The target was a bacterial protein containing a thioredoxin-like fold, and the sequence used may represent just one of its domains. The binder, an antibody Fv, addressed a site made up mostly of helices and loops.

Target sequence: MKIEVLGSGCPRCHTLEKNARQAVQLLGLNAEVEHVTNLQHSIKRMQEVRAMSTPALVVDGKLVLQGKVPSATELVQLLASEVATQQG

Starting design: VH: QVQLQQSGPRLVRPSQTLSLTCAISGDSVSNGENFWSWIRQSPSRGLEWLGRTLVTENIYNDYAVSVKSRITVNPDTSRNQFTLQLNSVTPEDTALYYCARSDLLKGGNAFDYWGQGTLVTVSS VL: QSALTQPASVSGSPGQSITISCTGTSSDIGQGDSVSWYQQHPDKAPKVLLYDLSERPSGVSSRFSGSKSGNTASLTISGLQAEDQADYHCSSLASNNEIVFGGGTKLTVL

The predicted pose of the binder on its target:
């Protein structure tokens, strides 16, 4: 499982990265979390997944949220749902 | 200072194409960090976002579903401007048309600079 | 992606606080924090007051604040002044990446 955090490297983007890493740990997922910090690369990735707001969270190439920073607990629920969908 | 200057005809006949131009000064249409949008305003529908362009090494356009079949937004980097073309107009397209800039990194929904507005009447 | 619902008009007296609501759906207001508010005086283009729900651009008074609960965003204007008499519009990024606007609210300062 590959998880990308897209944005400008602002405080909200770092918080989303932190919360996503916590959610991965709480679920025991074998996932790689990458915060894309190069601005031009982040913009390119956003256009590829059609994200129009930052921060954005991408799970295995799928945009799962944008323009908000859920808590680690909320991300546990979201990521668990993504794992179930991919397995089903 | 960023300024957006609009031009184009104010009267268009039904079934024709509405064309407007937004000339940019103090910034570049191709700066890769800003969306350039067309927005219209009418008494009956209020503000309506029509479409946008983002120019990087590629051109990325998005259009409102309500006009998607009839709209084109074209950036022109050599003239530092972008245009609206709206085909097959009807009287329902009568509105005050604005061009506007927004910052990609501020949600694309923060229009910080606006053109002066062009009142376009669609009438036979 | 539905139009956002605002009251047609609100009024207040100088010095009071007022709140303007903007109600959408889980596909716009409810899907993220990309909510903006605009002030529009007669014969003028709209001016952005808030973006990303509650962020103020440089030069915008701290009397303007924003929040949301569920699918309803709110603009609060504290210390109401005569120059606040204007039309106010909300907008949101929707899940299909369109920008949607509310119908506008006319604020009268008595």
């Amino acid at each position: 499982m590959k998880i990308e955090v897209l944005g400008s490297g602002c405080p909200r983007c770092h918080t989303l990265e932190k919360n996503a890493r916590q959610a991965v740990q709480l679920l025991g997922l074998n996932a790689e979390v990458e915060h894309v910090t190069n601005l031009q690369h982040s913009i390119k990735r956003m256009q590829e997944v059609r994200a129009m707001s930052t921060p954005a969270l991408v799970v295995d190439g799928k945009l799962v949220l944008q323009g908000k920073v859920p808590s680690a607990t909320e991300l546990v629920q979201l990521l668990a749902s993504e794992v179930a969908t991919q397995q089903g | 200072q960023v300024q957006l200057q609009q031009s184009g005809p104010r009267l268009v006949r039904p079934s024709q194409t509405l064309s407007l131009t937004c000339a940019i000064s103090g910034d570049s249409v191709s700066n890769g960090e800003n969306f350039w949008s067309w927005i219209r305003q009418s008494p009956s529908r209020g503000l309506e976002w029509l479409g946008r362009t983002l120019v990087t090494e590629n051109i990325y356009n998005d259009y409102a579903v309500s006009v998607k079949s009839r709209i084109t937004v074209n950036p022109d980097t050599s003239r530092n401007q972008f245009t609206l073309q709206l085909n097959s107009v009807t009287p329902e397209d009568t509105a005050l048309y604005y061009c506007a800039r927004s910052d990609l990194l501020k949600g694309g929904n923060a229009f910080d600079y606006w053109g002066q507005g062009t009142l376009v009447t669609v009438s036979s | 992606q539905s139009a956002l619902t605002q009251p047609a008009s609100v009024s207040g007296s100088p010095g009071q606080s007022i709140t303007i609501s903007c109600t959408g759906t889980s596909s716009d207001i409810g899907q993220g924090d990309s909510v903006s508010w605009y002030q529009q005086h007669p014969d003028k283009a709209p001016k952005v007051l808030l973006y990303d729900l509650s962020e103020r651009p440089s030069g915008v008074s701290s009397r303007f604040s924003g929040s949301k609960s569920g699918n309803t965003a709110s603009l609060t204007i504290s210390g109401l002044q005569a120059e606040d008499q204007a039309d106010y519009h909300c907008s949101s990024l929707a899940s299909n990446n369109e920008i949607v606007f509310g119908g506008g609210t006319k604020l009268t300062v008595l």

Residues are numbered sequentially along each chain, without an antibody numbering scheme. All structures and binding outcomes here were computational estimates, and none was measured.

In the starting model, target Met52 lay in a loop surrounded by VH Phe35 and Arg52 and VL Leu93 and Asn97. CDR-H2 and CDR-H3 rested against the target's helical residues Leu39, Ile43 and Gln47. Salt bridges joined VH Asp62 to target Arg50 and VL Asp33 to target Arg12. Each round made one substitution in the current lead and was judged against it.

## Round 1: VL N97T

N97T in CDR-L3 was predicted to be strongly deleterious. Asn97 had lain against target Met52 while hydrogen bonding to Gln66 and the Arg50 backbone. The shorter, branched threonine may have lacked the necessary reach, but the variant could not be placed reliably, leaving the cause uncertain.

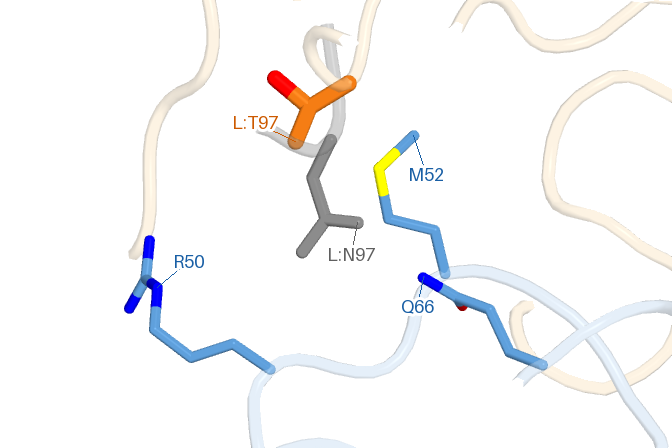
VL N97T beside target Arg50, Met52 and Gln66, with the old side chain in gray, the new one in orange and target residues in blue. Throughout, dashed lines are the polar contacts of just the one model drawn; only those that persist from model to model count as bonds in the text.

## Round 2: VL D33H

The prediction for D33H in CDR-L1 was neutral, and the starting design stayed. Histidine leaned on target Lys68, giving up aspartate's salt bridge to Arg12 and backbone hydrogen bond to Gly67. The salt bridge from VH Asp62 also went. New contacts may have compensated: VL Gly32 and Asp52 engaged target Arg12, and VL Gln31 bonded to target Val69.

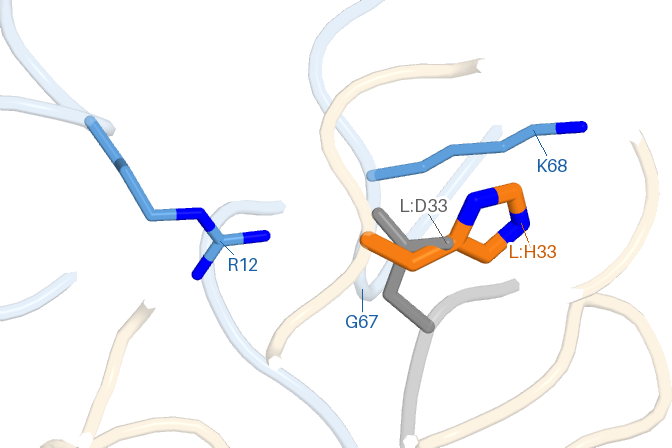
VL D33H with target Arg12, Gly67 and Lys68.

## Round 3: VL S34Y

S34Y, also in CDR-L1, was predicted to be highly deleterious. Serine had hydrogen bonded to target Ser53. A bulky ring probably could not fit where that small side chain sat, although no dependable model of the complex emerged to confirm this.

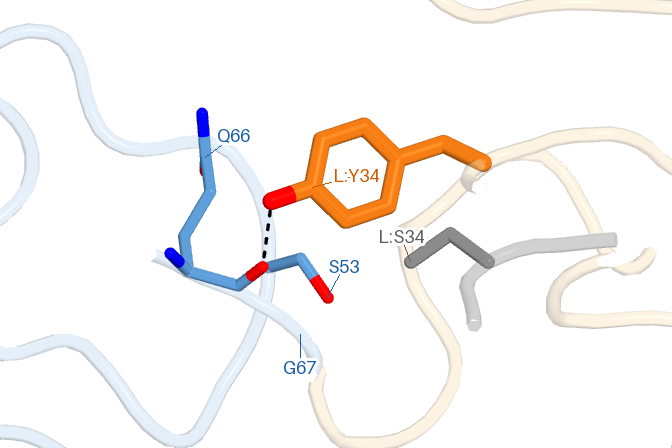
VL S34Y with target Ser53, Gln66 and Gly67.

## Round 4: VH T56K

In CDR-H2, T56K was predicted to be deleterious. Threonine had made no consistent contact with the target, and the lysine variant's binding position was uncertain, so the contacts did not explain the loss.

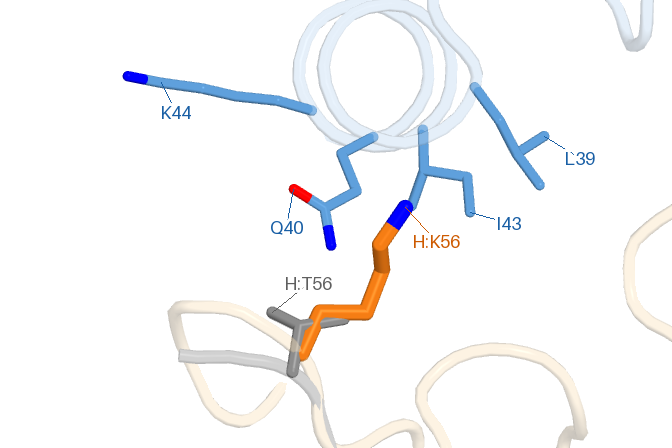
VH T56K laid onto the earlier design's pose, near target Leu39, Gln40, Ile43 and Lys44.

## Round 5: VH F35T

F35T in CDR-H1 came out neutral in the prediction and was not kept. Threonine lost phenylalanine's contact with target Met52, and the binder shifted. VH Leu54 and Asp62 left target Gln47 and Arg50, respectively, to lie against Met52, which may have made up for the missing ring.

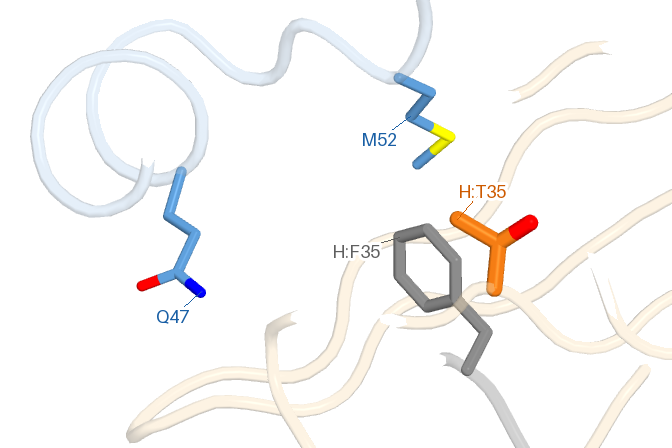
VH F35T with target Gln47 and Met52.

## Round 6: VH T56G

T56G in CDR-H2 was predicted to be beneficial, and this variant became the current lead. Glycine only grazed target Gln47, where threonine had had no regular partner. Elsewhere, VH Tyr60 gained packing against target Arg50, while VH Leu105 lost touch with target Leu39. The benefit was probably indirect, with glycine's flexible backbone letting the loop settle differently.

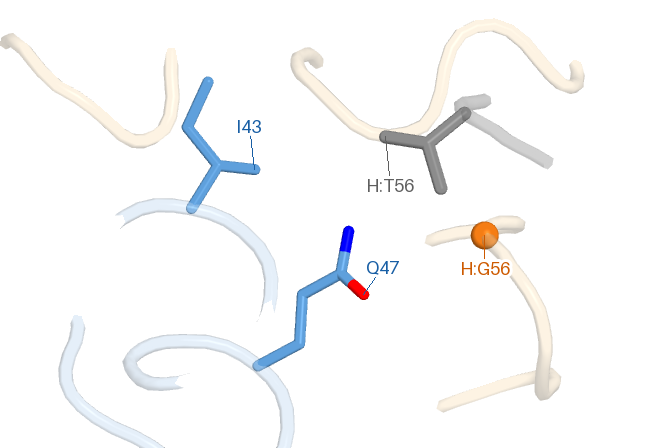
VH T56G with target Ile43 and Gln47.

## Round 7: VH L104N

A strongly deleterious effect was predicted for L104N in CDR-H3. In the current lead, leucine rested on target Met46, whereas asparagine merely brushed Gln47 and Met52. Since these side chains are similar in size, the likely problem was a polar amide facing a hydrophobic patch.

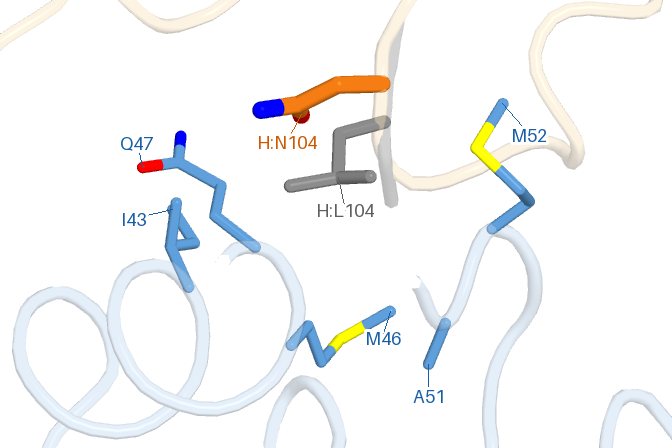
VH L104N with target Ile43, Met46, Gln47, Ala51 and Met52.

## Round 8: VH L105F

L105F in CDR-H3 was predicted to be beneficial and was carried forward. Phenylalanine preserved leucine's packing against target Ile43 and Met46 and its backbone hydrogen bond to Thr54. It also lay against Gly7, Ser8, Leu39 and Thr54, suggesting that the larger nonpolar ring better filled the space between the helix and neighboring loops.

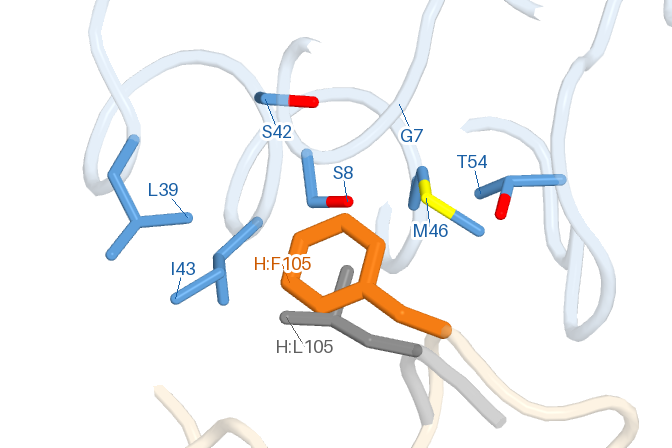
VH L105F among target Gly7, Ser8, Leu39, Ser42, Ile43, Met46 and Thr54.

## Round 9: VH F105H

At the same position, F105H was predicted to be severely deleterious. Histidine touched and hydrogen bonded to target Ser8 but lost the rest of phenylalanine's contacts. The binder moved, taking VH Gly32 away from target Gln47 and VH Phe35 away from target Met52. The smaller, more polar ring appeared poorly suited to this largely hydrophobic pocket.

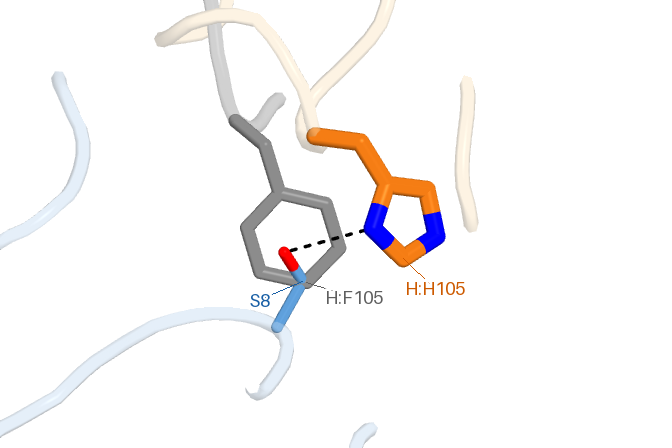
VH F105H beside target Ser8, with the old binder laid onto the new pose.

## Round 10: VL G32Y

The prediction for G32Y in CDR-L1 was beneficial, so it joined the current lead. Glycine had only skimmed target Gly67 and Lys68, while tyrosine settled against Gln66 on a strand. That added surface apparently outweighed the loss of backbone hydrogen bonds from VH Gly108 to target Met52 and from VL Gln31 to target Lys68.

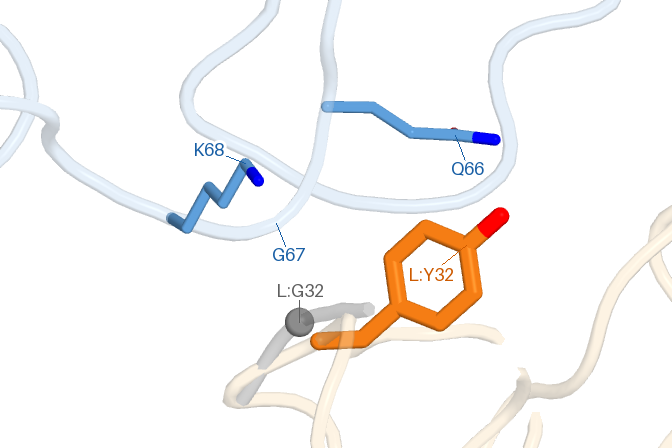
VL G32Y with target Gln66, Gly67 and Lys68.

## Round 11: VH G107T

G107T in CDR-H3 was predicted to be deleterious. Glycine had formed a main-chain hydrogen bond with target Met52, but threonine held no lasting contact. Although VH Asn109 picked up a bond to that methionine's backbone, VH Phe105 lost its bond to target Thr54. A branched side chain may have distorted the loop.

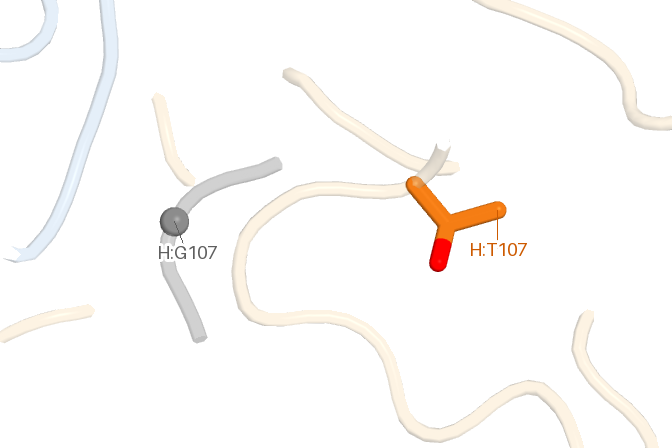
VH G107T, with the old binder laid onto the new pose and no target residue near enough to draw.

## Round 12: VH F35I

A beneficial effect was predicted for F35I in CDR-H1, and it was retained. Like phenylalanine, isoleucine contacted target Met52. VH Leu104 now reached that methionine too, while VL Leu93 and the backbone of VH Gly107 let go of it. A compact hydrophobic side chain may have allowed a better fit while keeping the direct contact that threonine had lost.

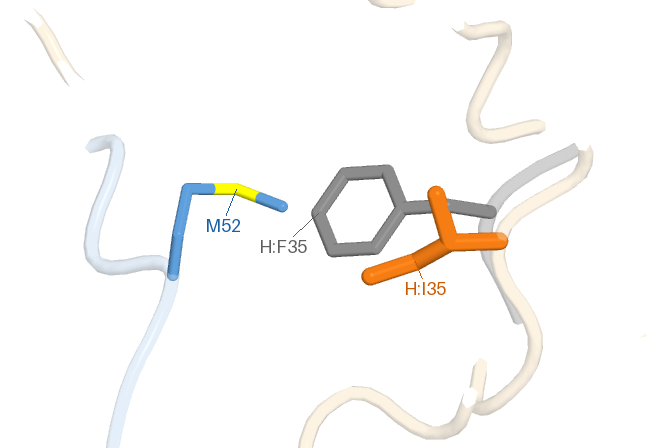
VH F35I beside target Met52.

## Round 13: VH F105Y

F105Y in CDR-H3 was predicted to be deleterious. Tyrosine kept most of phenylalanine's packing and added hydrogen bonds to target Ser42 and the backbones of Leu39 and Ile43. However, the backbone bond to Thr54 disappeared, as did VH Leu104's contact with target Ile43. Accommodating the hydroxyl seemingly cost more than its bonds returned.

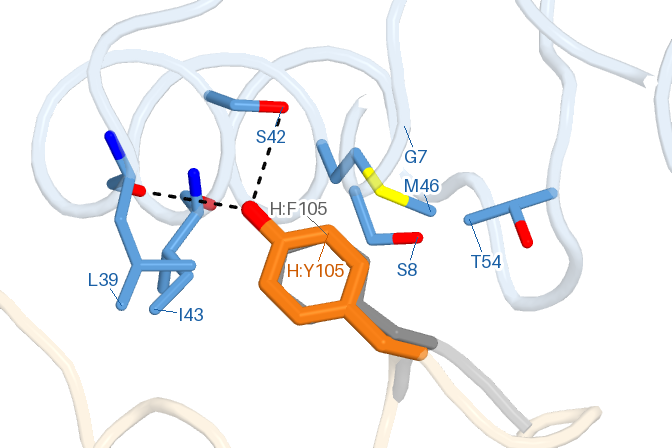
VH F105Y among target Gly7, Ser8, Leu39, Ser42, Ile43, Met46 and Thr54.

## Round 14: VL D33Y

In CDR-L1, D33Y was predicted to be strongly deleterious. Aspartate had paired with target Arg12, bonded to the Gly67 backbone and touched Lys68. Tyrosine offered only packing against Arg12 and Val69. Salt bridges from VH Glu57 and Asp62 to target Lys44 and Arg50 were lost too, suggesting that the large ring disturbed the wider interface.

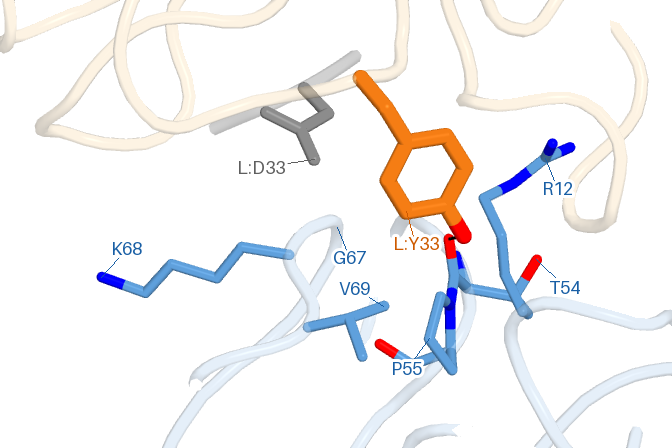
VL D33Y with target Arg12, Thr54, Pro55, Gly67, Lys68 and Val69.

## Round 15: VL D33P

D33P drew a highly deleterious prediction. Proline touched target Arg12 but reproduced neither aspartate's salt bridge nor its contacts with Gly67 and Lys68. Lacking both a charge and a backbone NH, and restricting the loop's shape, it was probably a poor match for this polar spot.

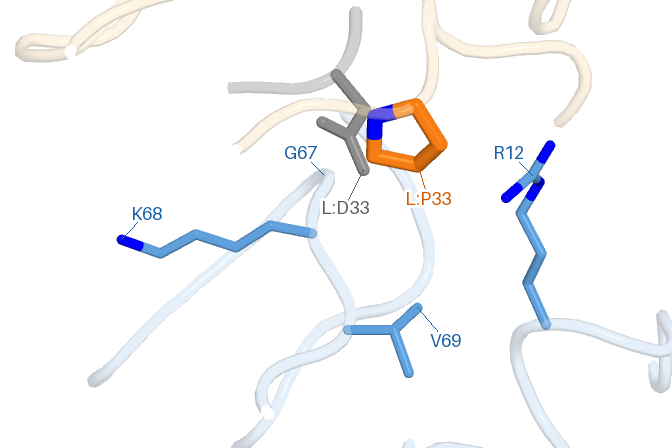
VL D33P with target Arg12, Gly67, Lys68 and Val69.

## Round 16: VL N97R

N97R in CDR-L3 was predicted to be neutral, leaving the current lead unchanged. Arginine dropped asparagine's hydrogen bonds to target Arg50 and Gln66 but lay along Arg50 and Met52, and VL Leu93 regained contact with that methionine. The extra packing may have offset both the missing bonds and the nearness of like charges.

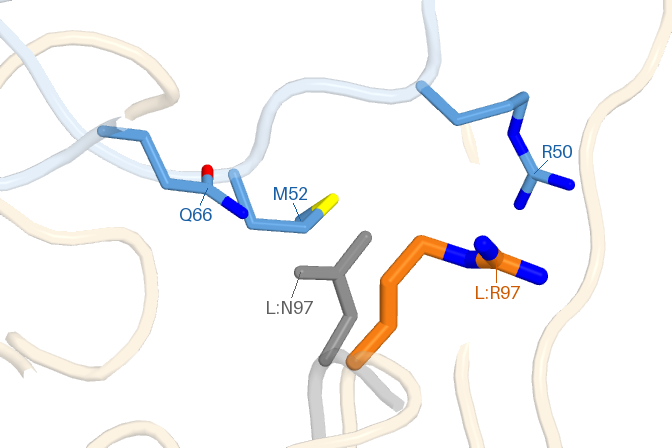
VL N97R with target Arg50, Met52 and Gln66.

## Round 17: VL D33I

For D33I in CDR-L1, the predicted effect was deleterious. Isoleucine retained the main-chain hydrogen bond to target Gly67 and rested against Gly67 and Arg12. That nonpolar contact apparently could not replace aspartate's salt bridge and its packing against Lys68.

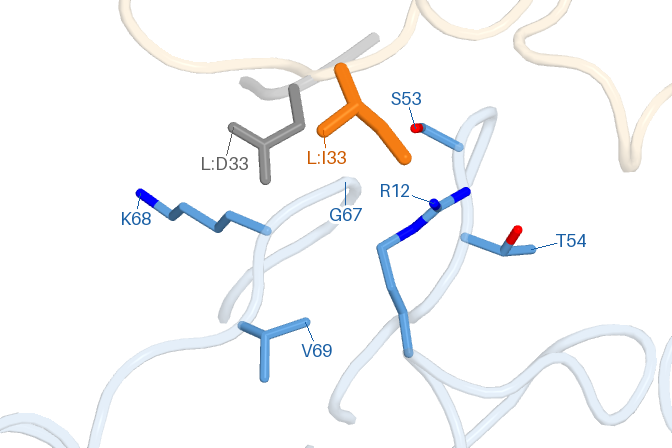
VL D33I with target Arg12, Ser53, Thr54, Gly67, Lys68 and Val69.

## Round 18: VL D33W

D33W was predicted to be severely deleterious. Tryptophan kept the backbone bond to target Gly67 and touched Arg12, but lost the salt bridge and the Lys68 contact. Its contacts resembled isoleucine's, so they did not explain the larger penalty, though bulk was a plausible cause.

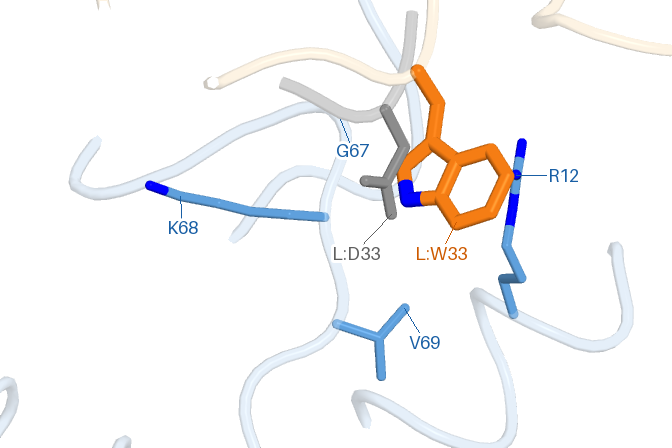
VL D33W with target Arg12, Gly67, Lys68 and Val69.

## The resulting design

The best design was the round 12 variant, which carried VH F35I, T56G and L105F together with VL G32Y. Its predicted binding was far better than that of the starting design, and its interface was modelled with confidence.

Final design: VH: QVQLQQSGPRLVRPSQTLSLTCAISGDSVSNGENIWSWIRQSPSRGLEWLGRTLVGENIYNDYAVSVKSRITVNPDTSRNQFTLQLNSVTPEDTALYYCARSDLFKGGNAFDYWGQGTLVTVSS VL: QSALTQPASVSGSPGQSITISCTGTSSDIGQYDSVSWYQQHPDKAPKVLLYDLSERPSGVSSRFSGSKSGNTASLTISGLQAEDQADYHCSSLASNNEIVFGGGTKLTVL

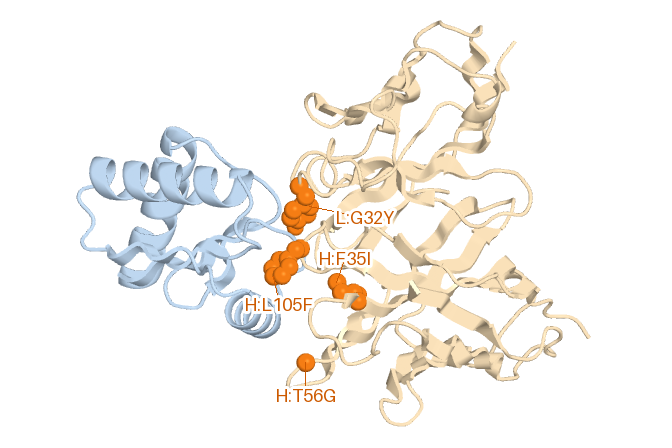
The whole final complex, with the target in pale blue, the binder in pale orange and side chains that differ from the start as orange spheres.

## What the predictions favored

The predictions favored a hydrophobic center built on CDR-H3. At VH 105, phenylalanine best suited the pocket lined by target Leu39, Ile43, Met46 and Thr54. Leucine covered less of it, and the more polar tyrosine and histidine fared worse despite new hydrogen bonds. VH 104 favored leucine over asparagine. Against target Met52, isoleucine was the best residue tried at VH 35, where an aromatic ring was unnecessary.

On VL, the favored residues were Tyr32 against target Gln66, the small Ser34 beside target Ser53, and Asp33 facing target Arg12 and Gly67. Histidine was the only tolerated replacement for Asp33, and it was tried in the starting design, where neighboring residues took up contact with Arg12. VL 97 accepted hydrogen-bonding asparagine or long-reaching arginine. Further salt bridges in the final model linked VH Glu57, VH Asp62 and VL Asp52 to target Lys44, Arg50 and Arg12, respectively, although those binder positions were never varied.

The predictions argued against bulky or nonpolar replacements for VL Asp33, tyrosine at VL 34, threonine at VL 97 and added polarity at VH 104 or 105. Glycine did best among the residues tried at VH 56 and 107, probably by giving the loops room to adjust. Overall, they favored close nonpolar packing against the target's helix and Met52, supported by flexible loops and acidic partners for the surrounding basic residues.